Q: The target is NrdH-redoxin from Verrucomicrobiota: MYQPEKVKLYVKPVCGWCRQAEHWLKSQGIEFETVDVMENPEAFEEMERISGQTLAPVIEVDGQVLADFGARELVVFWEGLGRGK

The starting binder is an antibody Fv: VH: EVQLVQSGAEVKKPGASVKVSCKASGYNFTTYYIHWVRQAPGQGLEWIGGIYPIAGKTKYRQKFQGRVTMTADTSTSTVYMELSSLRSEDTAVYYCARREVRRLGDGGFETEEVWGQGTLVTVSS VL: DVQVTQSPSSLSASVGDRVTITCRSSQSASGYYTISRLSWYLHKPGKAPQLLIYEASNRASGVPDRFSGSGSGTDFTLTISSLQPEDFATYYCMQRLDLIWTFGQGTKVEIK

The two are predicted to dock like this:
């Protein structure tokens, strides 16, 4: 299991996929920062800059970005991070 | 360093299909959009669409909706663009491209963009 | 649909000239749910397009400082402060909005 140094999760308040991402991260014992993009315009612009989209969730893990995801994509993404290291 | 290497030139008849490949070197292929852009002779650059390989999700310019299909093979780090019902006006050089935005150590951002070498598709009777 | 219009469509210039190309988009650069980013490209026959400017004003790596971009909203400008022999090419602006790339029609810069 890849162990990250920095995890940032961009979320919206009413967002089922965001809650699933948070649940999975917690279940794996991964520490992460959560940013509500609806309360922070700069975070919203940052989310779009790194992902090319305006939909949540977006996650940045040690500089690697996953957008447009559900739980299955998040697991695949995390496995790929371990291979890169 | 990331490189995008495309398949070779194709000659097709009207009504046929063409499938162009774009192979990415390096890792993390699945989490970057791969875009397809073409240029017909005497014309400007025209975006066709893009694919997000990890989810297999695609977005196409409306003009191409119904004629274009983009797919990814994550085991070979390759995306494909297939264009069907070819016409003479589909004669063009087809490019794949990848844009990457990286966070810098000082909190800033850097954008880099990698383009394939292009694939000439000629549609003639 | 977003429309992106460049001006002029072509121009003739000499080495050393200051060249200005403009780009107008039918849709503004930002709204809370609609964020757009503008880029400029250089394109020569037989070569892939080359990113010059991203996010309206940031030079891509390796791009000479004679290239500069400015503008916001719907109006953007690419300036080449002193045209060099290698700068004779076709230039495109491109707006990214909702994952869609929309190119302007291009501006051909020719030697006078």
């Amino acid at each position: 299991m890849y162990q990250p140094e920095k995890v940032k999760l961009y979320v919206k308040p009413v967002c089922g996929w965001c809650r699933q991402a948070e649940h999975w991260l917690k279940s794996q014992g991964i520490e992460f920062e959560t940013v509500d993009v609806m309360e922070n315009p700069e975070a919203f612009e940052e989310m779009e800059r790194i992902s090319g989209q305006t939909l949540a969730p977006v996650i940045e893990v040690d500089g690697q970005v996953l957008a447009d995801f559900g739980a299955r994509e998040l697991v695949v993404f995390w496995e790929g991070l371990g291979r890169g290291k | 360093e990331v490189q995008l290497v495309q398949s070779g030139a194709e000659v097709k008849k009207p009504g046929a299909s063409v499938k162009v490949s774009c192979k990415a070197s390096g890792y993390n292929f699945t989490t970057y959009y791969i875009h397809w852009v073409r240029q017909a002779p005497g014309q400007g650059l025209e975006w066709i669409g893009g694919i997000y390989p990890i989810a297999g999700k695609t977005k196409y310019r409306q003009k191409f909706q119904g004629r274009v299909t983009m797919t990814a093979d994550t085991s070979t780090s390759t995306v494909y663009m297939e264009l069907s019902s070819l016409r003479s006006e589909d004669t063009a050089v087809y490019y794949c491209a990848r844009r990457e935005v990286r966070r810098l150590g000082d909190g800033g951002f850097e954008t880099e963009e990698v383009w394939g070498q292009g694939t000439l598709v000629t549609v003639s009777s | 649909d977003v429309q992106v219009t460049q001006s002029p469509s072509s121009l003739s210039a000499s080495v050393g000239d200051r060249v200005t190309i403009t780009c107008r988009s039918s849709q503004s650069a930002s709204g809370y749910y609609t964020i757009s980013r503008l880029s400029w490209y250089l394109h020569k026959p037989g070569k892939a397009p080359q990113l010059l400017i991203y996010e309206a004003s940031n030079r891509a790596s390796g791009v000479p400082d004679r290239f500069s971009g400015s503008g916001s909203g719907t109006d953007f400008t690419l300036t080449i402060s002193s045209l060099q022999p290698e700068d004779f090419a076709t230039y495109y602006c491109m707006q990214r909005l909702d994952l869609i790339w929309t190119f302007g029609q291009g501006t051909k810069v020719e030697i006078k």

A: Every structure and outcome here is a computed prediction, and none is a measurement.

Q: With each chain numbered sequentially, H: and L: mark the binder's heavy and light chains, and target residues have no prefix. Does H:Y52F undermine the starting design's predicted binding?

A: Yes, severely. In CDR-H2, H:Tyr52 lies against Leu66, Ala67 and Asp68 and hydrogen-bonds to the Ala67 backbone. With phenylalanine, the binder has no reliable placement. The missing hydroxyl may matter, though that doesn't prove the bond essential.

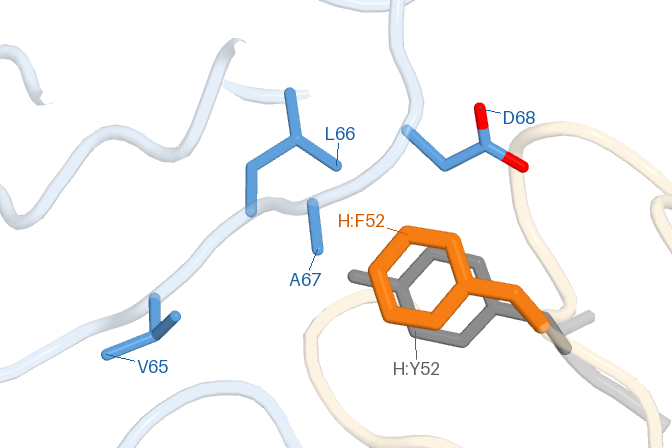
H:Y52F near target Leu66, Ala67 and Asp68, with the old side chain gray, the new one orange and target residues blue. In every panel, a dashed line is a polar contact in that particular model; the text counts only contacts that most of the models share.

Q: Tell me whether L:R37S improves affinity.

A: No, predicted affinity drops. In CDR-L1, L:Arg37 forms a salt bridge with Glu48 and a hydrogen bond to the Glu45 backbone. Serine keeps neither, which seems to outweigh removing a positive charge near Arg49.

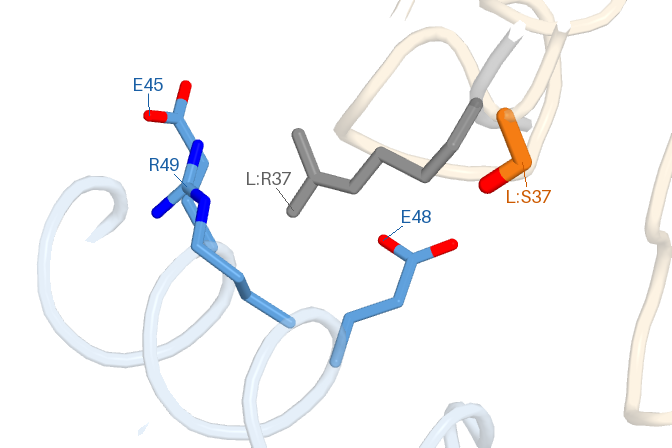
L:R37S with target Glu45, Glu48 and Arg49.

Q: Say whether H:I54P raises binding.

A: It doesn't; it sharply lowers predicted binding. H:Ile54 in CDR-H2 rests on a largely hydrophobic patch of Leu66, Glu73, Val76 and Phe77. The variant finds no convincing position, perhaps because proline restricts the loop's backbone and covers the patch poorly.

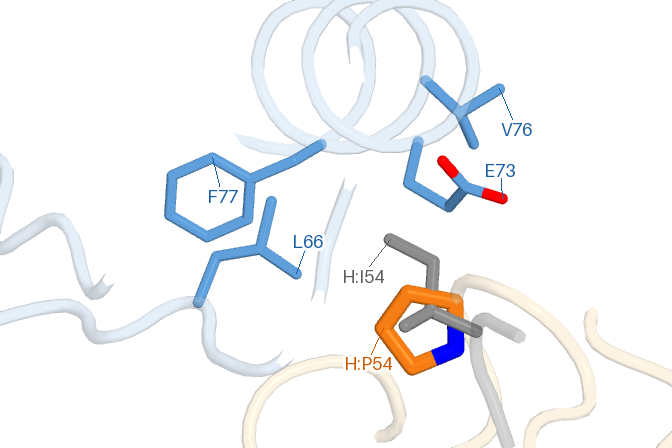
H:I54P with target Leu66, Glu73, Val76 and Phe77.

Q: Would H:K57Y bind less well than the best design so far?

A: Yes, it is expected to bind far less well. H:Lys57 in CDR-H2 lies against Asp68 and forms a salt bridge with it. With tyrosine the binding arrangement becomes uncertain, plausibly because a bulky neutral ring cannot replace that pairing.

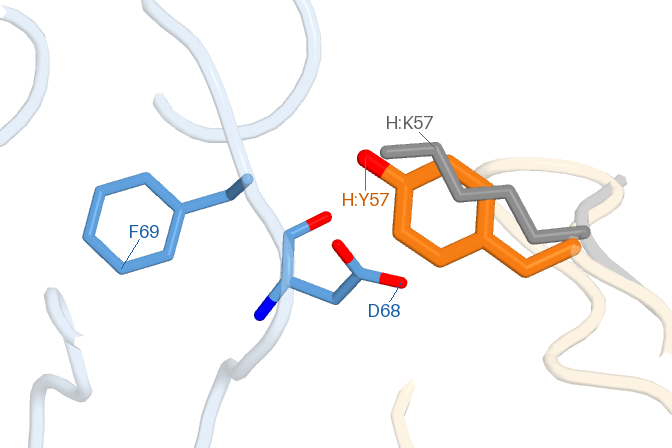
H:K57Y laid onto the earlier design's pose, with target Asp68 and Phe69.

Q: Is the H:I54F variant predicted to be the better binder?

A: No, it is predicted to be much worse. Isoleucine's fit against Leu66, Glu73, Val76 and Phe77 gives way to an uncertain placement. Phenylalanine is also hydrophobic, so shape probably matters here.

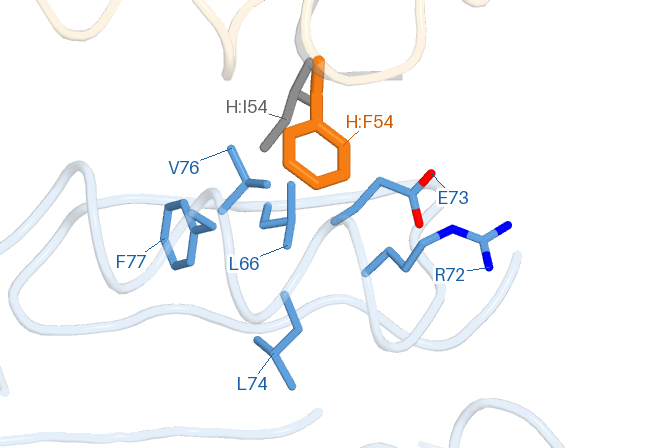
H:I54F laid onto the earlier design's pose, with target Leu66, Glu73, Val76 and Phe77.

Q: Quick check on H:A55S: gain, loss, or wash?

A: A predicted gain, and it carries forward. H:Ala55 in CDR-H2 only grazes Asp68 and Glu73, whereas serine settles against Glu73. A small polar group may suit this acidic edge, though no new hydrogen bond appears. Elsewhere, L:Arg37 loses its bond to the Glu45 backbone.

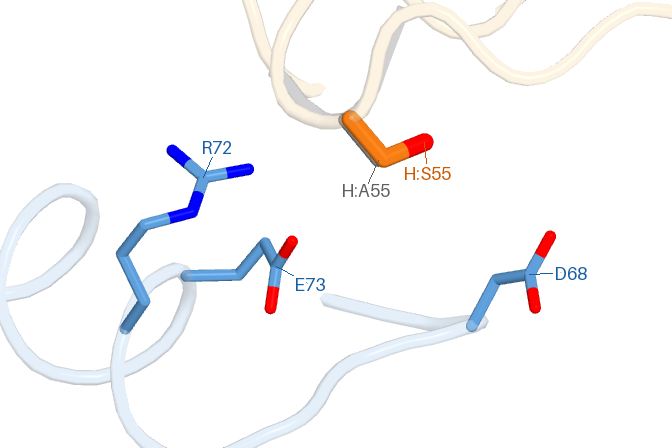
H:A55S with target Asp68, Arg72 and Glu73.

Q: Do L:Y33T and L:R96G together undermine the best design so far?

A: Yes, they weaken predicted binding. L:Tyr33 in CDR-L1 contacts Pro41, Phe44 and Glu45; threonine trades Pro41 for a hydrogen bond to Glu48. In CDR-L3, glycine removes L:Arg96's salt bridge with Glu48 and its bond to the Gly52 backbone. Those losses may outweigh the new CDR-L1 bonds, but this step cannot separate the substitutions.

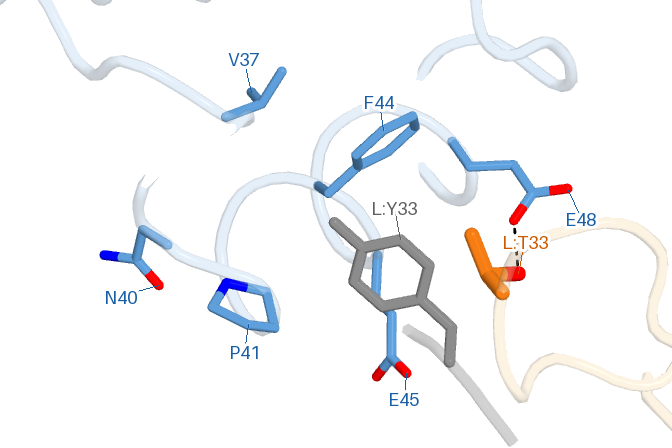
L:Y33T with target Pro41, Phe44, Glu45 and Glu48.

Q: Tell me whether H:T30L with L:S36I improves affinity.

A: Yes, predicted affinity improves, and both are kept. Neither original residue holds a lasting contact. H:Leu30 in CDR-H1 just brushes Val76, and L:Ile36 in CDR-L1 stays off the target. Its neighbour L:Thr34 gains hydrogen bonds to Glu45, while H:Arg103 settles against Glu46 and H:Val101 leaves Ile50. The benefit may be indirect, and neither substitution can take sole credit.

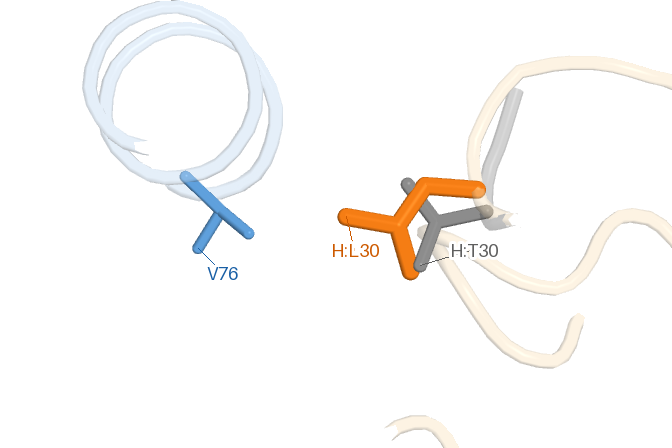
H:T30L with target Val76.

Q: Say whether H:K57H raises binding.

A: It doesn't; predicted binding falls steeply. Lysine's salt bridge with Asp68 gives way to a complex with no dependable arrangement. Histidine is shorter and mostly neutral, so it probably lacks both the reach and the charge.

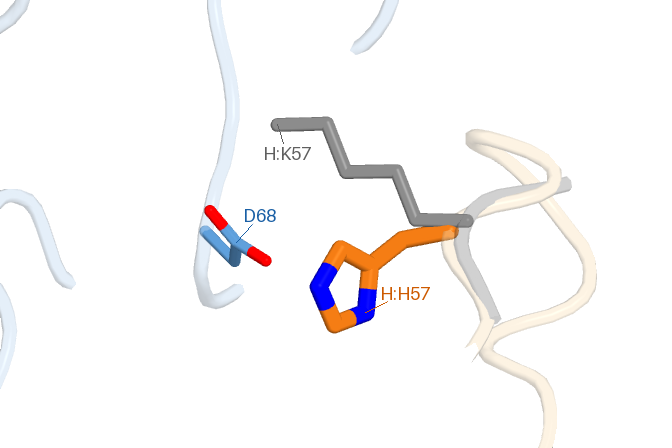
H:K57H laid onto the earlier design's pose, with target Asp68.

Q: Would H:T31Q bind less well than the best design so far?

A: Yes, far less well in the prediction. H:Thr31 in CDR-H1 rests on Phe77. With glutamine the binder shifts, and this residue meets Met38 instead. H:Arg103 and H:Phe109 lose packing against Glu46, as does L:Ile35 against Glu45. The longer side chain may not fit the original site.

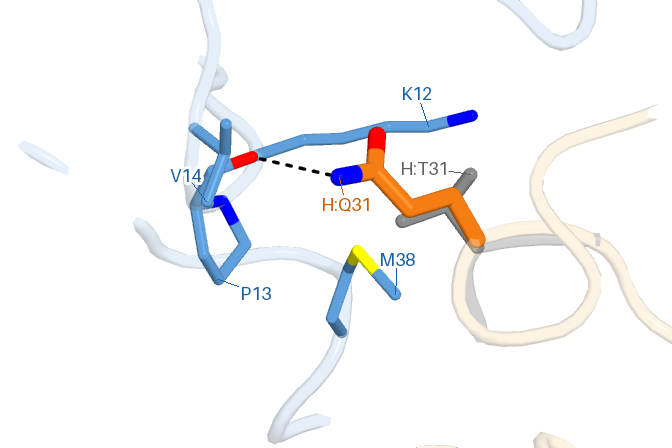
H:T31Q with the old binder laid onto the new pose, near target Lys12, Pro13, Val14 and Met38.

Q: Is the variant with H:K57E and L:D98T predicted to be the better binder?

A: No, it is predicted to be worse. Glutamate replaces the salt bridge to Asp68 with a like charge. In CDR-L3, L:Asp98 contacts Gln53 and hydrogen-bonds to Thr54's backbone and side chain, while threonine merely skims Gly52. Either change could be responsible.

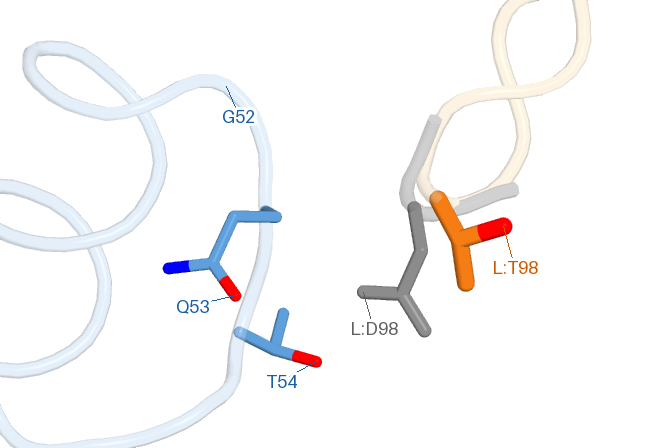
L:D98T with target Gly52, Gln53 and Thr54.

Q: And H:N28D: gain, loss, or wash?

A: A large predicted loss. H:Asn28 in CDR-H1 hardly reaches Gln64, yet aspartate leaves the binder without a clear placement. So faint a contact doesn't explain the result.

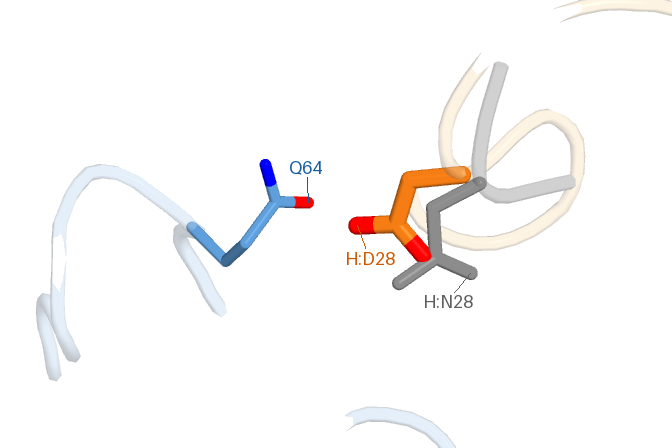
H:N28D laid onto the earlier design's pose, with target Gln64.

Q: Does H:I54F undermine the best design so far, now that it has H:Ser55, H:Leu30 and L:Ile36?

A: Yes, predicted binding again suffers badly. This time phenylalanine touches the same four residues as isoleucine, but H:Ser55 loses Glu73, and L:Asp98 loses Gln53 and its bond to the Thr54 backbone. The ring seems to fit only at a cost elsewhere.

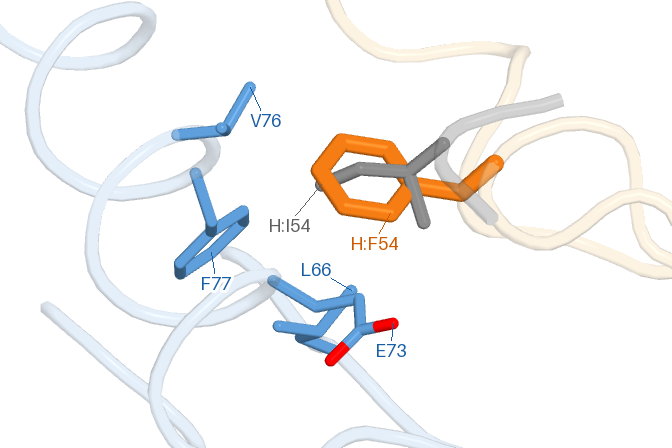
H:I54F with target Leu66, Glu73, Val76 and Phe77.

Q: Tell me whether L:Y33W improves affinity.

A: Yes, computed affinity improves, and the substitution stays. Tryptophan keeps tyrosine's current contacts with Pro41, Glu42 and Glu45, and the backbones of L:Trp33 and L:Tyr32 now hydrogen-bond to Glu45. The larger ring may seat the loop better on this helix, although L:Tyr32 leaves Pro41 and Phe44 and L:Thr34 loses one bond to Glu45.

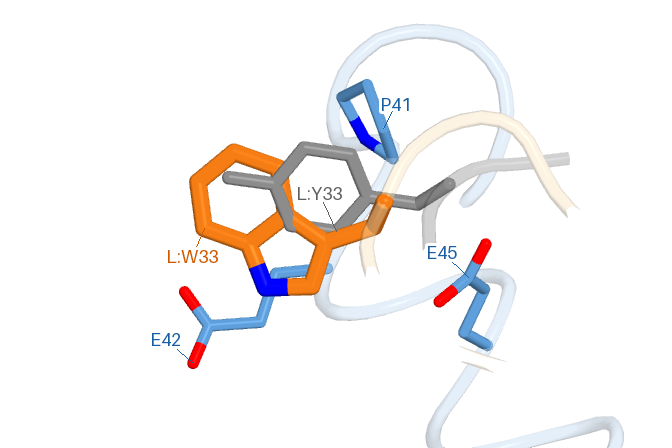
L:Y33W with target Pro41, Glu42 and Glu45.

Q: Say whether L:D98L raises binding.

A: It doesn't; it greatly lowers predicted binding. Aspartate hydrogen-bonds to Thr54's backbone and side chain, which leucine's side chain cannot do, and it scarcely meets that residue. Neighbouring L:Leu99 also loses its hold on Gly52. This target loop appears to favor a well-placed hydrogen-bond acceptor.

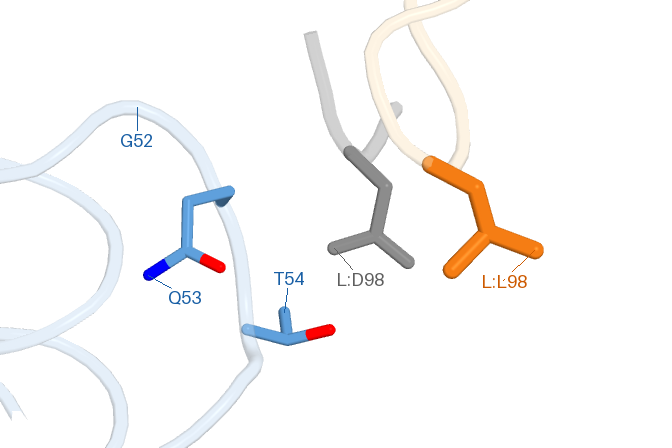
L:D98L with target Gly52, Gln53 and Thr54.

Q: Would H:I54D bind less well than the best design so far?

A: Yes, its modelled binding is far weaker. Isoleucine covers Leu66, Glu73, Val76 and Phe77, while the aspartate variant has no settled position. A negative charge is probably costly against hydrophobic residues and beside Glu73.

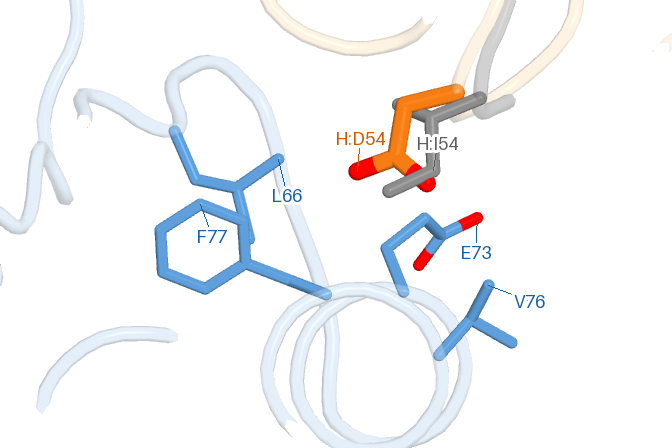
H:I54D laid onto the earlier design's pose, with target Leu66, Glu73, Val76 and Phe77.

Q: Is the H:Y52M variant predicted to be the better binder?

A: No, it is predicted to be comparable, so tyrosine stays. Methionine gives up the contacts with Ala67 and Asp68, including the backbone hydrogen bond. New contacts from H:Tyr33 to Gln53 and H:Lys57 to Trp17 may compensate. The bond thus looks dispensable here, and the contacts don't explain why phenylalanine fares so poorly in the starting design.

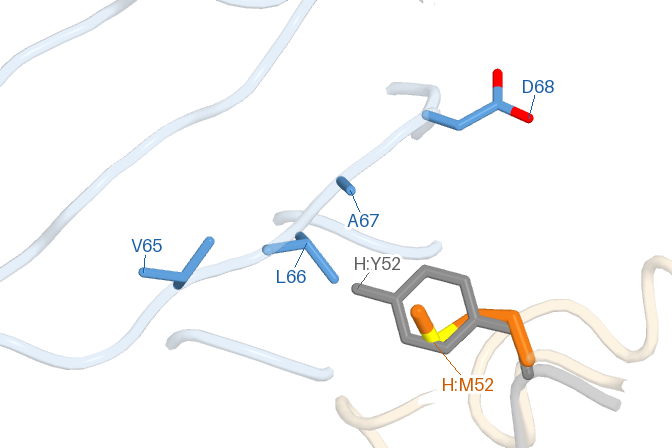
H:Y52M with target Leu66, Ala67 and Asp68.

Q: Quick check on H:S55F: gain, loss, or wash?

A: A large predicted loss. Serine touches only Glu73, whereas phenylalanine also reaches Arg72 and Val76. H:Lys57 rearranges, losing its packing against Asp68 while bonding to that residue's backbone and pairing with Glu73. The added contacts don't explain the drop, though the ring may crowd the loop.

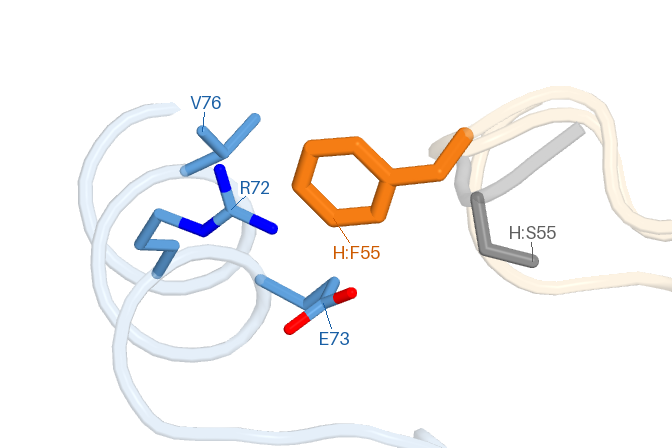
H:S55F with target Arg72, Glu73 and Val76.

Q: Which design comes out best overall?

A: The one carrying H:T30L, H:A55S, L:Y33W and L:S36I. It is predicted to bind far better than the start, with a confidently modelled interface. Its sequence is: VH: EVQLVQSGAEVKKPGASVKVSCKASGYNFLTYYIHWVRQAPGQGLEWIGGIYPISGKTKYRQKFQGRVTMTADTSTSTVYMELSSLRSEDTAVYYCARREVRRLGDGGFETEEVWGQGTLVTVSS VL: DVQVTQSPSSLSASVGDRVTITCRSSQSASGYWTIIRLSWYLHKPGKAPQLLIYEASNRASGVPDRFSGSGSGTDFTLTISSLQPEDFATYYCMQRLDLIWTFGQGTKVEIK

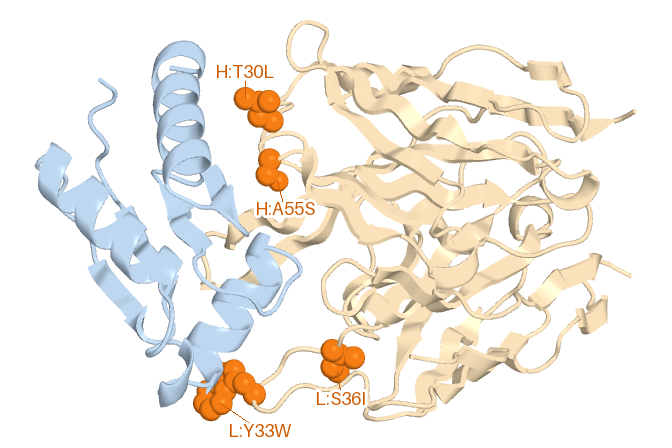
The final complex, with the target pale blue, the binder pale orange and side chains that differ from the start as orange spheres.

Q: What does this target want from a binder?

A: In CDR-H2, the predictions favor branched, hydrophobic H:Ile54 on Leu66, Val76 and Phe77, small polar H:Ser55 beside Glu73, and positive H:Lys57 at Asp68. H:Tyr52 can give way to methionine, while compact H:Thr31 in CDR-H1 suits Phe77.

On the light chain, they favor the broad ring of L:Trp33 against Pro41, Glu42 and Glu45, positive L:Arg37 and probably L:Arg96 at Glu48, and L:Asp98 accepting hydrogen bonds from Thr54. H:Leu30 and L:Ile36 are supported only as a pair. The modelled interface also includes H:Arg103 pairing with Glu46 and Glu60, and H:Phe109 and L:Glu55 meeting Arg49, though no step tests them.

The predictions disfavor proline, aspartate or phenylalanine in place of H:Ile54, phenylalanine for H:Tyr52 or H:Ser55, glutamine for H:Thr31, aspartate for H:Asn28, and removing the charged partners of Asp68, Glu48 and Thr54.